# An antibody Fv against a bacterial STAS domain protein

The target is a bacterial STAS domain-containing protein, possibly represented here by just one domain. The site is largely helical, with adjoining loops and a little strand, and mixes charged side chains with nonpolar patches.

Target sequence: MLRITPLSQTEEETVIRIEGQVTGADVVLVDQEIQARFEQTRRLILDLQGLKHIDREGLHMLKRWSANALVLRGSSPFVRTLLDNHGLSGGLEQVEG

Starting antibody: VH: EVQLVQSGAEVKKPGASVKVSCKASGYTDKYYAIYWVRQAPGQGLEWIGEIGIYYGAKNFNEKFKSRATLTVDTSTSTAYLELSSLRSEDTAVYYCARIFRENYWGQGTLVTVSS VL: DIQMTQSPSSLSASVGDRVTITCKASQNVYKQLAWFQQKPGKAPKGLIRSASTLYSGVPSRFSGSGSGTDFTLTISSLQPEDFATYYCQQGYSIPYTFGQGTKVEIK

Predicted starting complex, target first:
Amino acid sequence: MLRITPLSQTEEETVIRIEGQVTGADVVLVDQEIQARFEQTRRLILDLQGLKHIDREGLHMLKRWSANALVLRGSSPFVRTLLDNHGLSGGLEQVEG
Amino acid sequence: EVQLVQSGAEVKKPGASVKVSCKASGYTDKYYAIYWVRQAPGQGLEWIGEIGIYYGAKNFNEKFKSRATLTVDTSTSTAYLELSSLRSEDTAVYYCARIFRENYWGQGTLVTVSS
Amino acid sequence: DIQMTQSPSSLSASVGDRVTITCKASQNVYKQLAWFQQKPGKAPKGLIRSASTLYSGVPSRFSGSGSGTDFTLTISSLQPEDFATYYCQQGYSIPYTFGQGTKVEIK
Repeated sequence: MLRITPLSQTEEETVIRIEGQVTGADVVLVDQEIQARFEQTRRLILDLQGLKHIDREGLHMLKRWSANALVLRGSSPFVRTLLDNHGLSGGLEQVEG
Repeated sequence: EVQLVQSGAEVKKPGASVKVSCKASGYTDKYYAIYWVRQAPGQGLEWIGEIGIYYGAKNFNEKFKSRATLTVDTSTSTAYLELSSLRSEDTAVYYCARIFRENYWGQGTLVTVSS
Repeated sequence: DIQMTQSPSSLSASVGDRVTITCKASQNVYKQLAWFQQKPGKAPKGLIRSASTLYSGVPSRFSGSGSGTDFTLTISSLQPEDFATYYCQQGYSIPYTFGQGTKVEIK
């Protein structure tokens, strides 16, 4: 089950939390949310602390947005490995930094 | 107001490399990607790739990935496209752009590859 | 690669006419479609992003519609300055492919 929770929103920066799984049809929902948020903000932070799994299409979708100011924060070791293997290391920040 | 100013026209021989610059003048948010697009004479538009200014993240059209290098110098607000192993088919006008929420295009750089 | 097919390839119309250009994607691109205008010897200029959102400064006679695979650019009342080639581009899947273009000529 996918859950998307806005944590803060300003014109400069928006933080949303992604929880559960980003697989199948849910990839499209996350993609549309990212697109909508970039209409309103310059930098988008995805809090991935509650993200349990993301499939290959989800990783490709995040890779596509990686050229924008997309920041991936707080992923589990498992999800971080998936992100690293798909060239998303440049957008990662450490949890609880 | 942002302007994108590209380097001047280049004439190259087959097998050479070319490096096109794209300098952003005026202050802009550093969170945008720079798109690279080309247009051969009399032809349509072809997306080459993009580079994010903030993290340097890159996405490529696979057709160009082995020959194209995208870089950014944030201290000068300048993006670069380098295309190696040039062939006559690479003759085109090369454009940089900052699009999505913005609508800024460079003036284009003609690269001519001939023997 | 997602192929983008524009129709028609060219058209002639009079000032004041309503002009419609279509763009078909070979796969679902949702609403991630942009329209560009290019005049001879000039860089392209963005008209529409996200299928229907006008860029700042674009005249309101331009509009975009559609989602999924079928998209339309409409010029409600053609003006002399609208002589140009129009391109669609999908932004859903890399590489971000363009349509082959539609040349609009003013009679």

Nothing here is measured in a lab: the structures are predicted, and each effect is judged from a computed assessment of the interface. Antibody residues carry H: for the heavy chain or L: for the light, numbered sequentially along each, while target residues have no prefix. Each trial starts from the parent, the best design so far.

## CDR-H3 and the surrounding loops

Trial 1. What happens with serine in place of H:Phe100, in CDR-H3?

Result: The mutation is predicted to impair binding severely. In the parent, the phenyl ring rests against the target's Phe38 and Trp65, whereas the variant cannot be placed reliably on the target. A small polar side chain is probably a poor match for this aromatic patch.

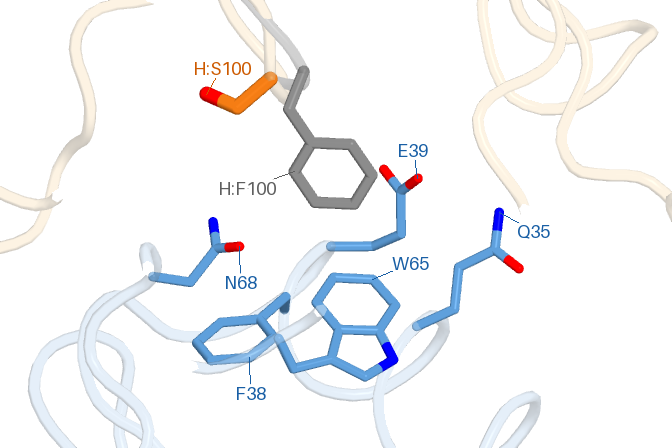
Serine (orange) in place of H:Phe100 (gray), overlaid on the parent's pose, with target residues in blue, including Phe38 and Trp65. The close-ups each come from a single predicted structure, whose polar contacts are dashed; a bond that most other predictions lack is treated as absent in the text.

Trial 2. How about asparagine in place of H:Tyr31, in CDR-H1, with threonine in place of L:Tyr96, in CDR-L3?

Result: Together they are predicted to destabilize the complex greatly. H:Tyr31 lies against Arg42, Arg43 and Ala69, and L:Tyr96 against Arg64. With both rings gone, no dependable binding mode emerges. Lost packing is a plausible cause, but either position could be responsible.

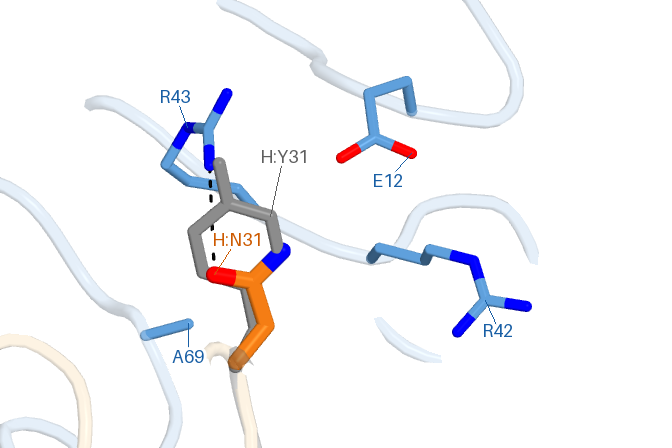
Asparagine in place of H:Tyr31, near the target's Arg42, Arg43 and Ala69.

Trial 3. Back in CDR-H3, what does glycine in place of H:Phe100 do?

Result: It is predicted to impair binding sharply. Glycine has no side chain to offer Phe38 and Trp65, it may loosen the loop, and the variant's placement is uncertain. Serine and glycine together suggest that this position needs bulk.

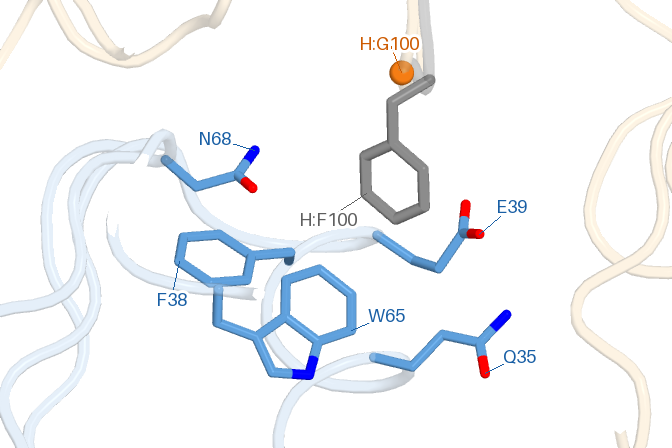
Glycine in place of H:Phe100, overlaid on the parent's pose beside Phe38, Trp65 and Asn68.

Trial 4. What if CDR-H2 has tryptophan in place of H:Glu50 and histidine in place of H:Asn59?

Result: The pair is predicted to destabilize the complex severely. The parent's glutamate touches Ala67, and its asparagine hydrogen-bonds to both the backbone and side chain of Lys63. Larger rings might crowd this helix or break those bonds, though there is no trustworthy arrangement of the variant to check.

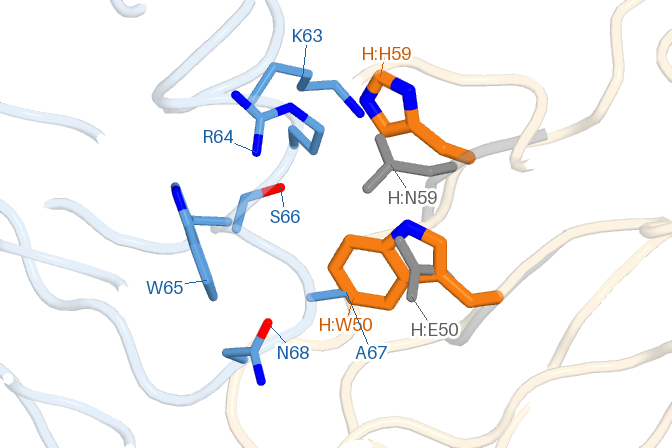
Tryptophan in place of H:Glu50 and histidine in place of H:Asn59, superimposed on the parent's pose near Lys63 and Ala67.

Trial 5. What follows from glutamine in place of H:Arg101, in CDR-H3, plus alanine in place of L:Tyr96?

Result: These mutations are predicted to impair binding greatly. The arginine donates hydrogen bonds to the backbone of Phe38 and Thr41 and leans on Glu39. Glutamine may be too short to do the same, and alanine cannot cover Arg64 as a ring does. The new contacts are unclear, and the two effects cannot be separated.

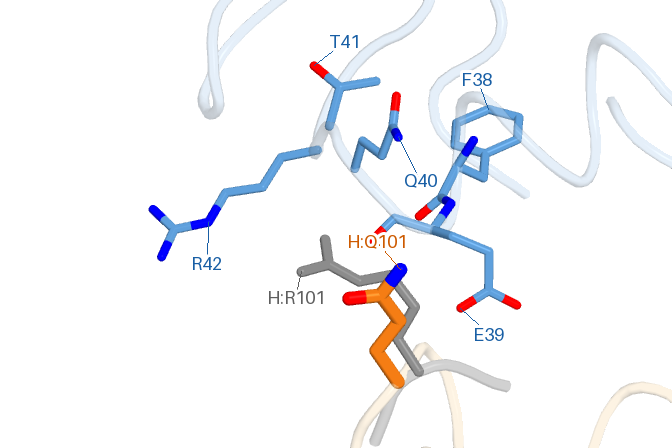
Glutamine in place of H:Arg101, drawn on the parent's pose with Phe38, Glu39 and Thr41.

## The face formed by CDR-H1 and CDR-H2

Trial 6. How does threonine in place of H:Asp29, in CDR-H1, fare?

Result: It is predicted to destabilize the complex, so the starting design remains the parent. The aspartate sits near the like-charged Glu12 but forms a salt bridge with Arg42. Neutral threonine gives no convincing fit, which suggests that the attraction outweighs the repulsion.

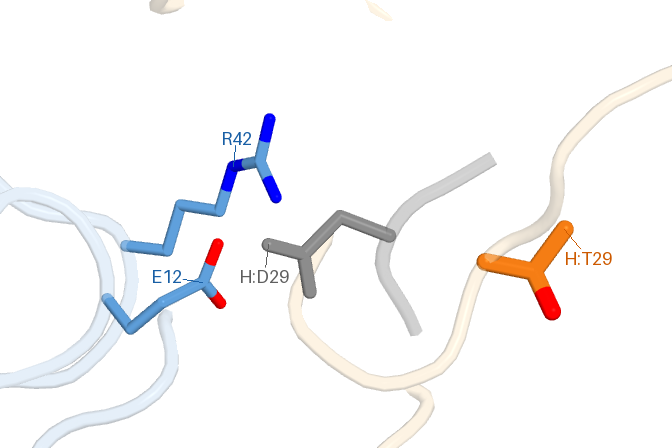
Threonine in place of H:Asp29, overlaid on the parent's pose near Glu12 and Arg42.

Trial 7. What would you expect from histidine in place of H:Tyr54, in CDR-H2?

Result: This mutation is predicted to improve binding, and the variant becomes the parent. Tyrosine's hydrogen bond to Arg43 disappears and histidine only grazes Glu96, so local contacts do not explain the gain. Elsewhere, H:Tyr27 gains a hydrogen bond to Arg42, and the backbone of H:Ala33 gains one to Asn68. Perhaps the smaller ring lets CDR-H1 settle differently.

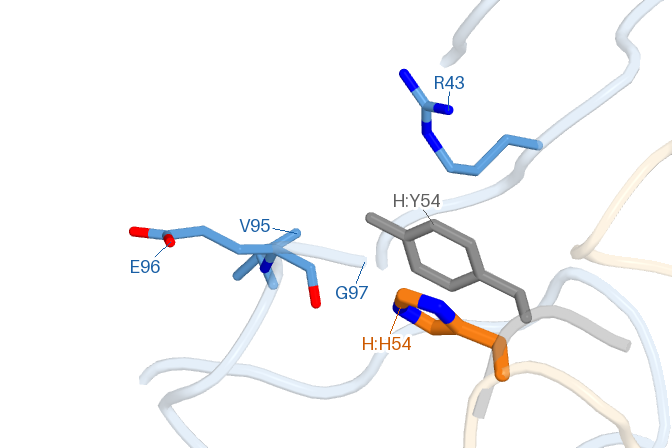
Histidine in place of H:Tyr54, with the target's Arg43 and Glu96.

Trial 8. What about methionine in place of both H:Tyr31, in CDR-H1, and H:Ala57, in CDR-H2?

Result: A large destabilization of the complex is predicted. In this parent, the tyrosine contacts Arg43 and Ala69 and shares a backbone hydrogen bond with the latter, while the alanine touches Ser66. Two flexible chains may fit these spots poorly, but the modelled complex is too uncertain to say which matters.

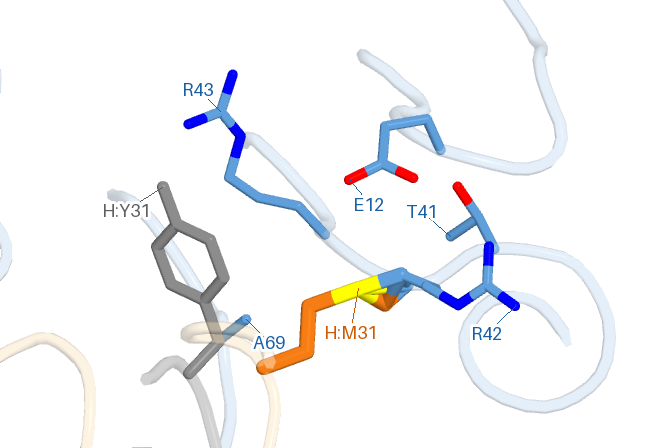
Methionine in place of H:Tyr31, near Arg42, Arg43 and Ala69.

Trial 9. And glutamate in place of H:Tyr31, with asparagine in place of H:Tyr55, in CDR-H2?

Result: The pair is predicted to stabilize the complex, and both are carried forward. H:Glu31 keeps the packing and backbone bond with Ala69 and adds a salt bridge to Arg43. H:Asn55 trades the ring's contact with Val71 for a hydrogen bond to the Ser66 backbone. New hydrogen bonds also join the backbones of H:Ala33 and Ala67, and L:Thr53 to Glu39.

Position H:31 evidently can do without a ring. Glutamate may suit Arg43 because it brings a charge that asparagine and methionine lack, although each was tried alongside a different second mutation.

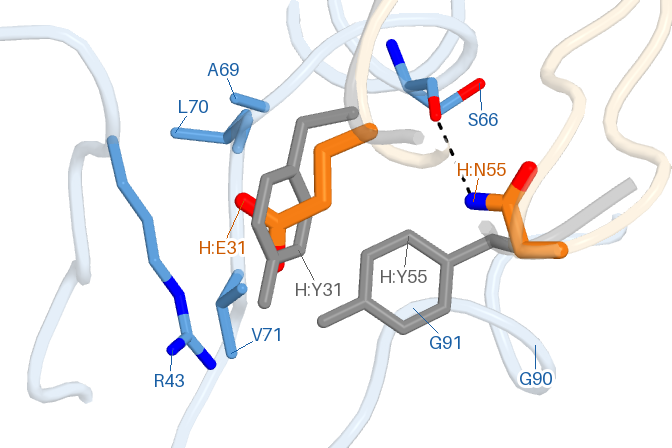
Glutamate in place of H:Tyr31 and asparagine in place of H:Tyr55, with Arg43, Ser66, Ala69 and Val71.

Trial 10. What comes of isoleucine in place of H:Ala57, with serine in place of L:Gly91, in CDR-L3?

Result: The combination is predicted to improve binding greatly and becomes the parent. Where alanine reaches only Ser66, isoleucine meets Lys63, Ser66, Ala67, Leu88 and Gly90. Position L:91 just brushes Arg64 before and after. H:Asn55 now touches Gly90 and L:Gln32 touches Trp65, though the backbone bond between H:Ala33 and Ala67 is lost.

A branched hydrophobic side chain filling spare room is the likeliest explanation, but serine's share is untested. The earlier methionine pair hints that size alone may not suffice.

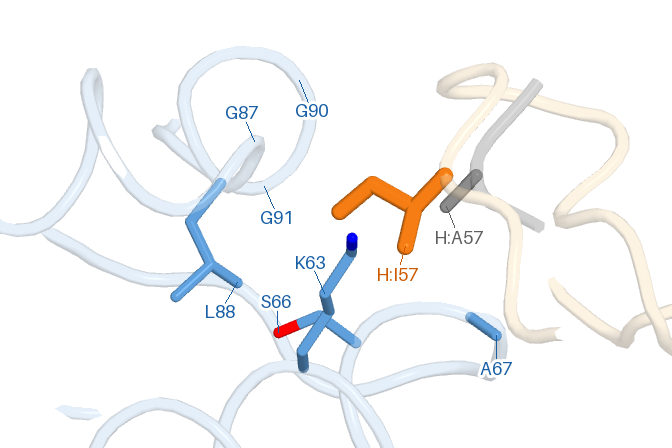
Isoleucine in place of H:Ala57, among Lys63, Ser66, Ala67, Leu88 and Gly90.

Trial 11. What does tryptophan in place of H:Tyr32, in CDR-H1, bring?

Result: It is predicted to impair binding. Tyrosine hydrogen-bonds to the Arg42 backbone and sits against Ala69, whereas tryptophan merely skims Ala67 and Asn68. The contacts of L:Gln32 with Trp65 and L:Thr53 with Glu39 also vanish, so the larger ring may shift the whole antibody.

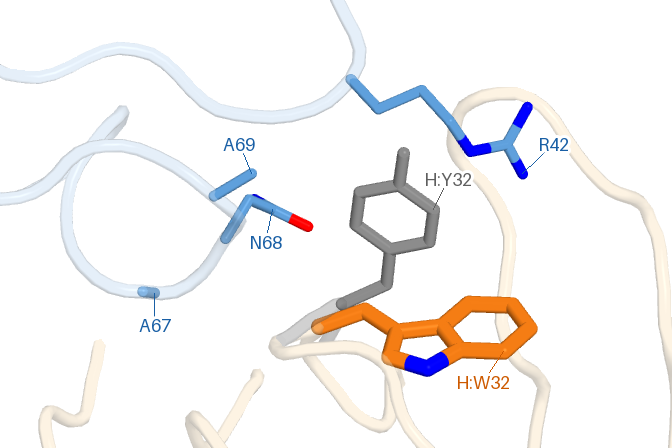
Tryptophan in place of H:Tyr32, beside Arg42, Ala67, Asn68 and Ala69.

## Contacts across both chains

Trial 12. How does the complex respond to aspartate in place of H:Gly52, in CDR-H2, and glutamate in place of L:Tyr30, in CDR-L1?

Result: The two acids are predicted to destabilize it severely. The glycine lies just within reach of Ala67, and the tyrosine covers the target's Val28 and Gln32. The variant has no reliable placement. Aspartate may lack room, glutamate may suit the nonpolar valine poorly, or both.

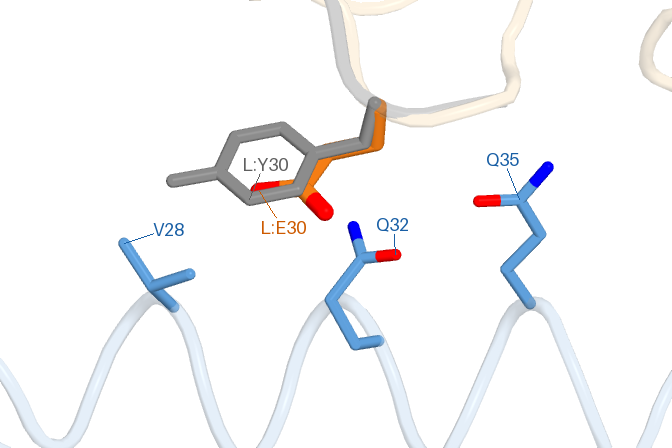
Glutamate in place of L:Tyr30, superimposed on the parent's pose near the target's Val28 and Gln32.

Trial 13. What about glutamate in place of H:Lys58, in CDR-H2, with leucine in place of L:Ile94, in CDR-L3?

Result: Predicted binding is essentially unchanged, and the parent stays. Leucine lies against Arg64 much as isoleucine does. Position H:58 goes from a faint contact with Lys63 to a hydrogen bond through its own backbone, while H:Glu31 loses its packing against Arg43. These small shifts may cancel.

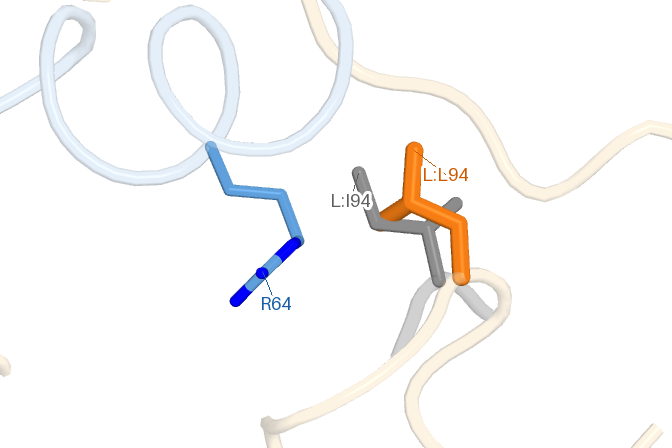
Leucine in place of L:Ile94, next to Arg64.

Trial 14. What does glutamate in place of H:Lys58 do alone?

Result: The complex is predicted to be about as stable as before, and the mutation is not kept. Either residue makes only marginal contact with Lys63, probably explaining why reversing the charge matters so little. By comparison, the previous trial's leucine also looks neutral.

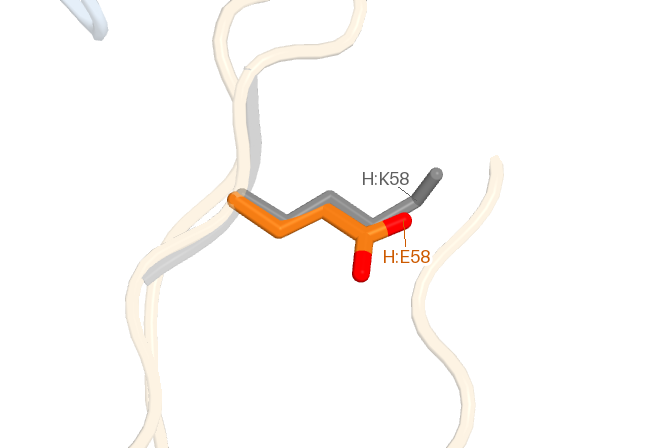
Glutamate in place of H:Lys58, with no target residue near enough to draw.

Trial 15. What happens with phenylalanine in place of H:Tyr32?

Result: The mutation is predicted to impair binding. Without the hydroxyl, the bond to the Arg42 backbone is gone, and the ring gives up Ala69 for glancing contact with Ala67 and Asn68. Since tryptophan behaves similarly, the hydroxyl probably anchors the ring.

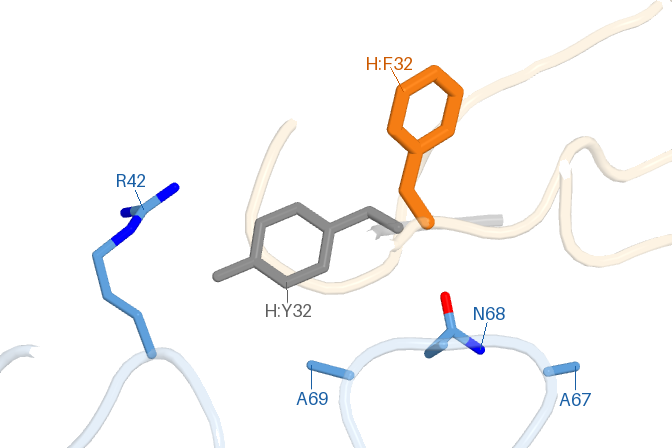
Phenylalanine in place of H:Tyr32, near Arg42, Ala67, Asn68 and Ala69.

## The interface as a whole

The best design comes from trial 10 and carries H:Glu31, H:His54, H:Asn55, H:Ile57 and L:Ser91. Its interface is modelled with confidence, and it is predicted to bind far better than the start.

Final antibody: VH: EVQLVQSGAEVKKPGASVKVSCKASGYTDKEYAIYWVRQAPGQGLEWIGEIGIHNGIKNFNEKFKSRATLTVDTSTSTAYLELSSLRSEDTAVYYCARIFRENYWGQGTLVTVSS VL: DIQMTQSPSSLSASVGDRVTITCKASQNVYKQLAWFQQKPGKAPKGLIRSASTLYSGVPSRFSGSGSGTDFTLTISSLQPEDFATYYCQQSYSIPYTFGQGTKVEIK

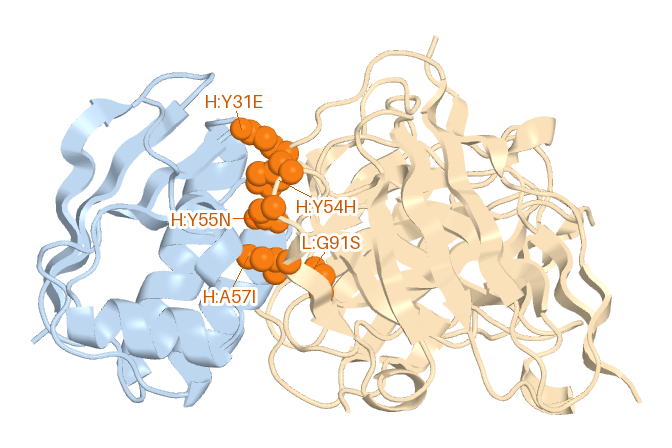
The final complex, with the target pale blue, the antibody pale orange and side chains that differ from the start as orange spheres.

So what does this target want? Single mutations give the clearest answers: the predictions favor a large aromatic at H:100 against Phe38 and Trp65, tyrosine at H:32 and an acid at H:29 for Arg42, and histidine over tyrosine at H:54. Paired mutations support, less directly, an acid at H:31 facing Arg43, a small hydrogen-bonding side chain at H:55, and a branched hydrophobic one at H:57 between Ser66 and Leu88.

The modelled light chain meets Glu39 with L:Arg49, L:Ser50 and L:Thr53, all untested by mutation, while H:58 and L:94 tolerate the changes tried. The predictions argue against shrinking H:Phe100 or swapping H:Tyr32 for another ring. On the evidence of pairs alone, they also discourage bulkier residues at H:50 and H:59, acids at H:52 and L:30, and shortening H:Arg101 or L:Tyr96.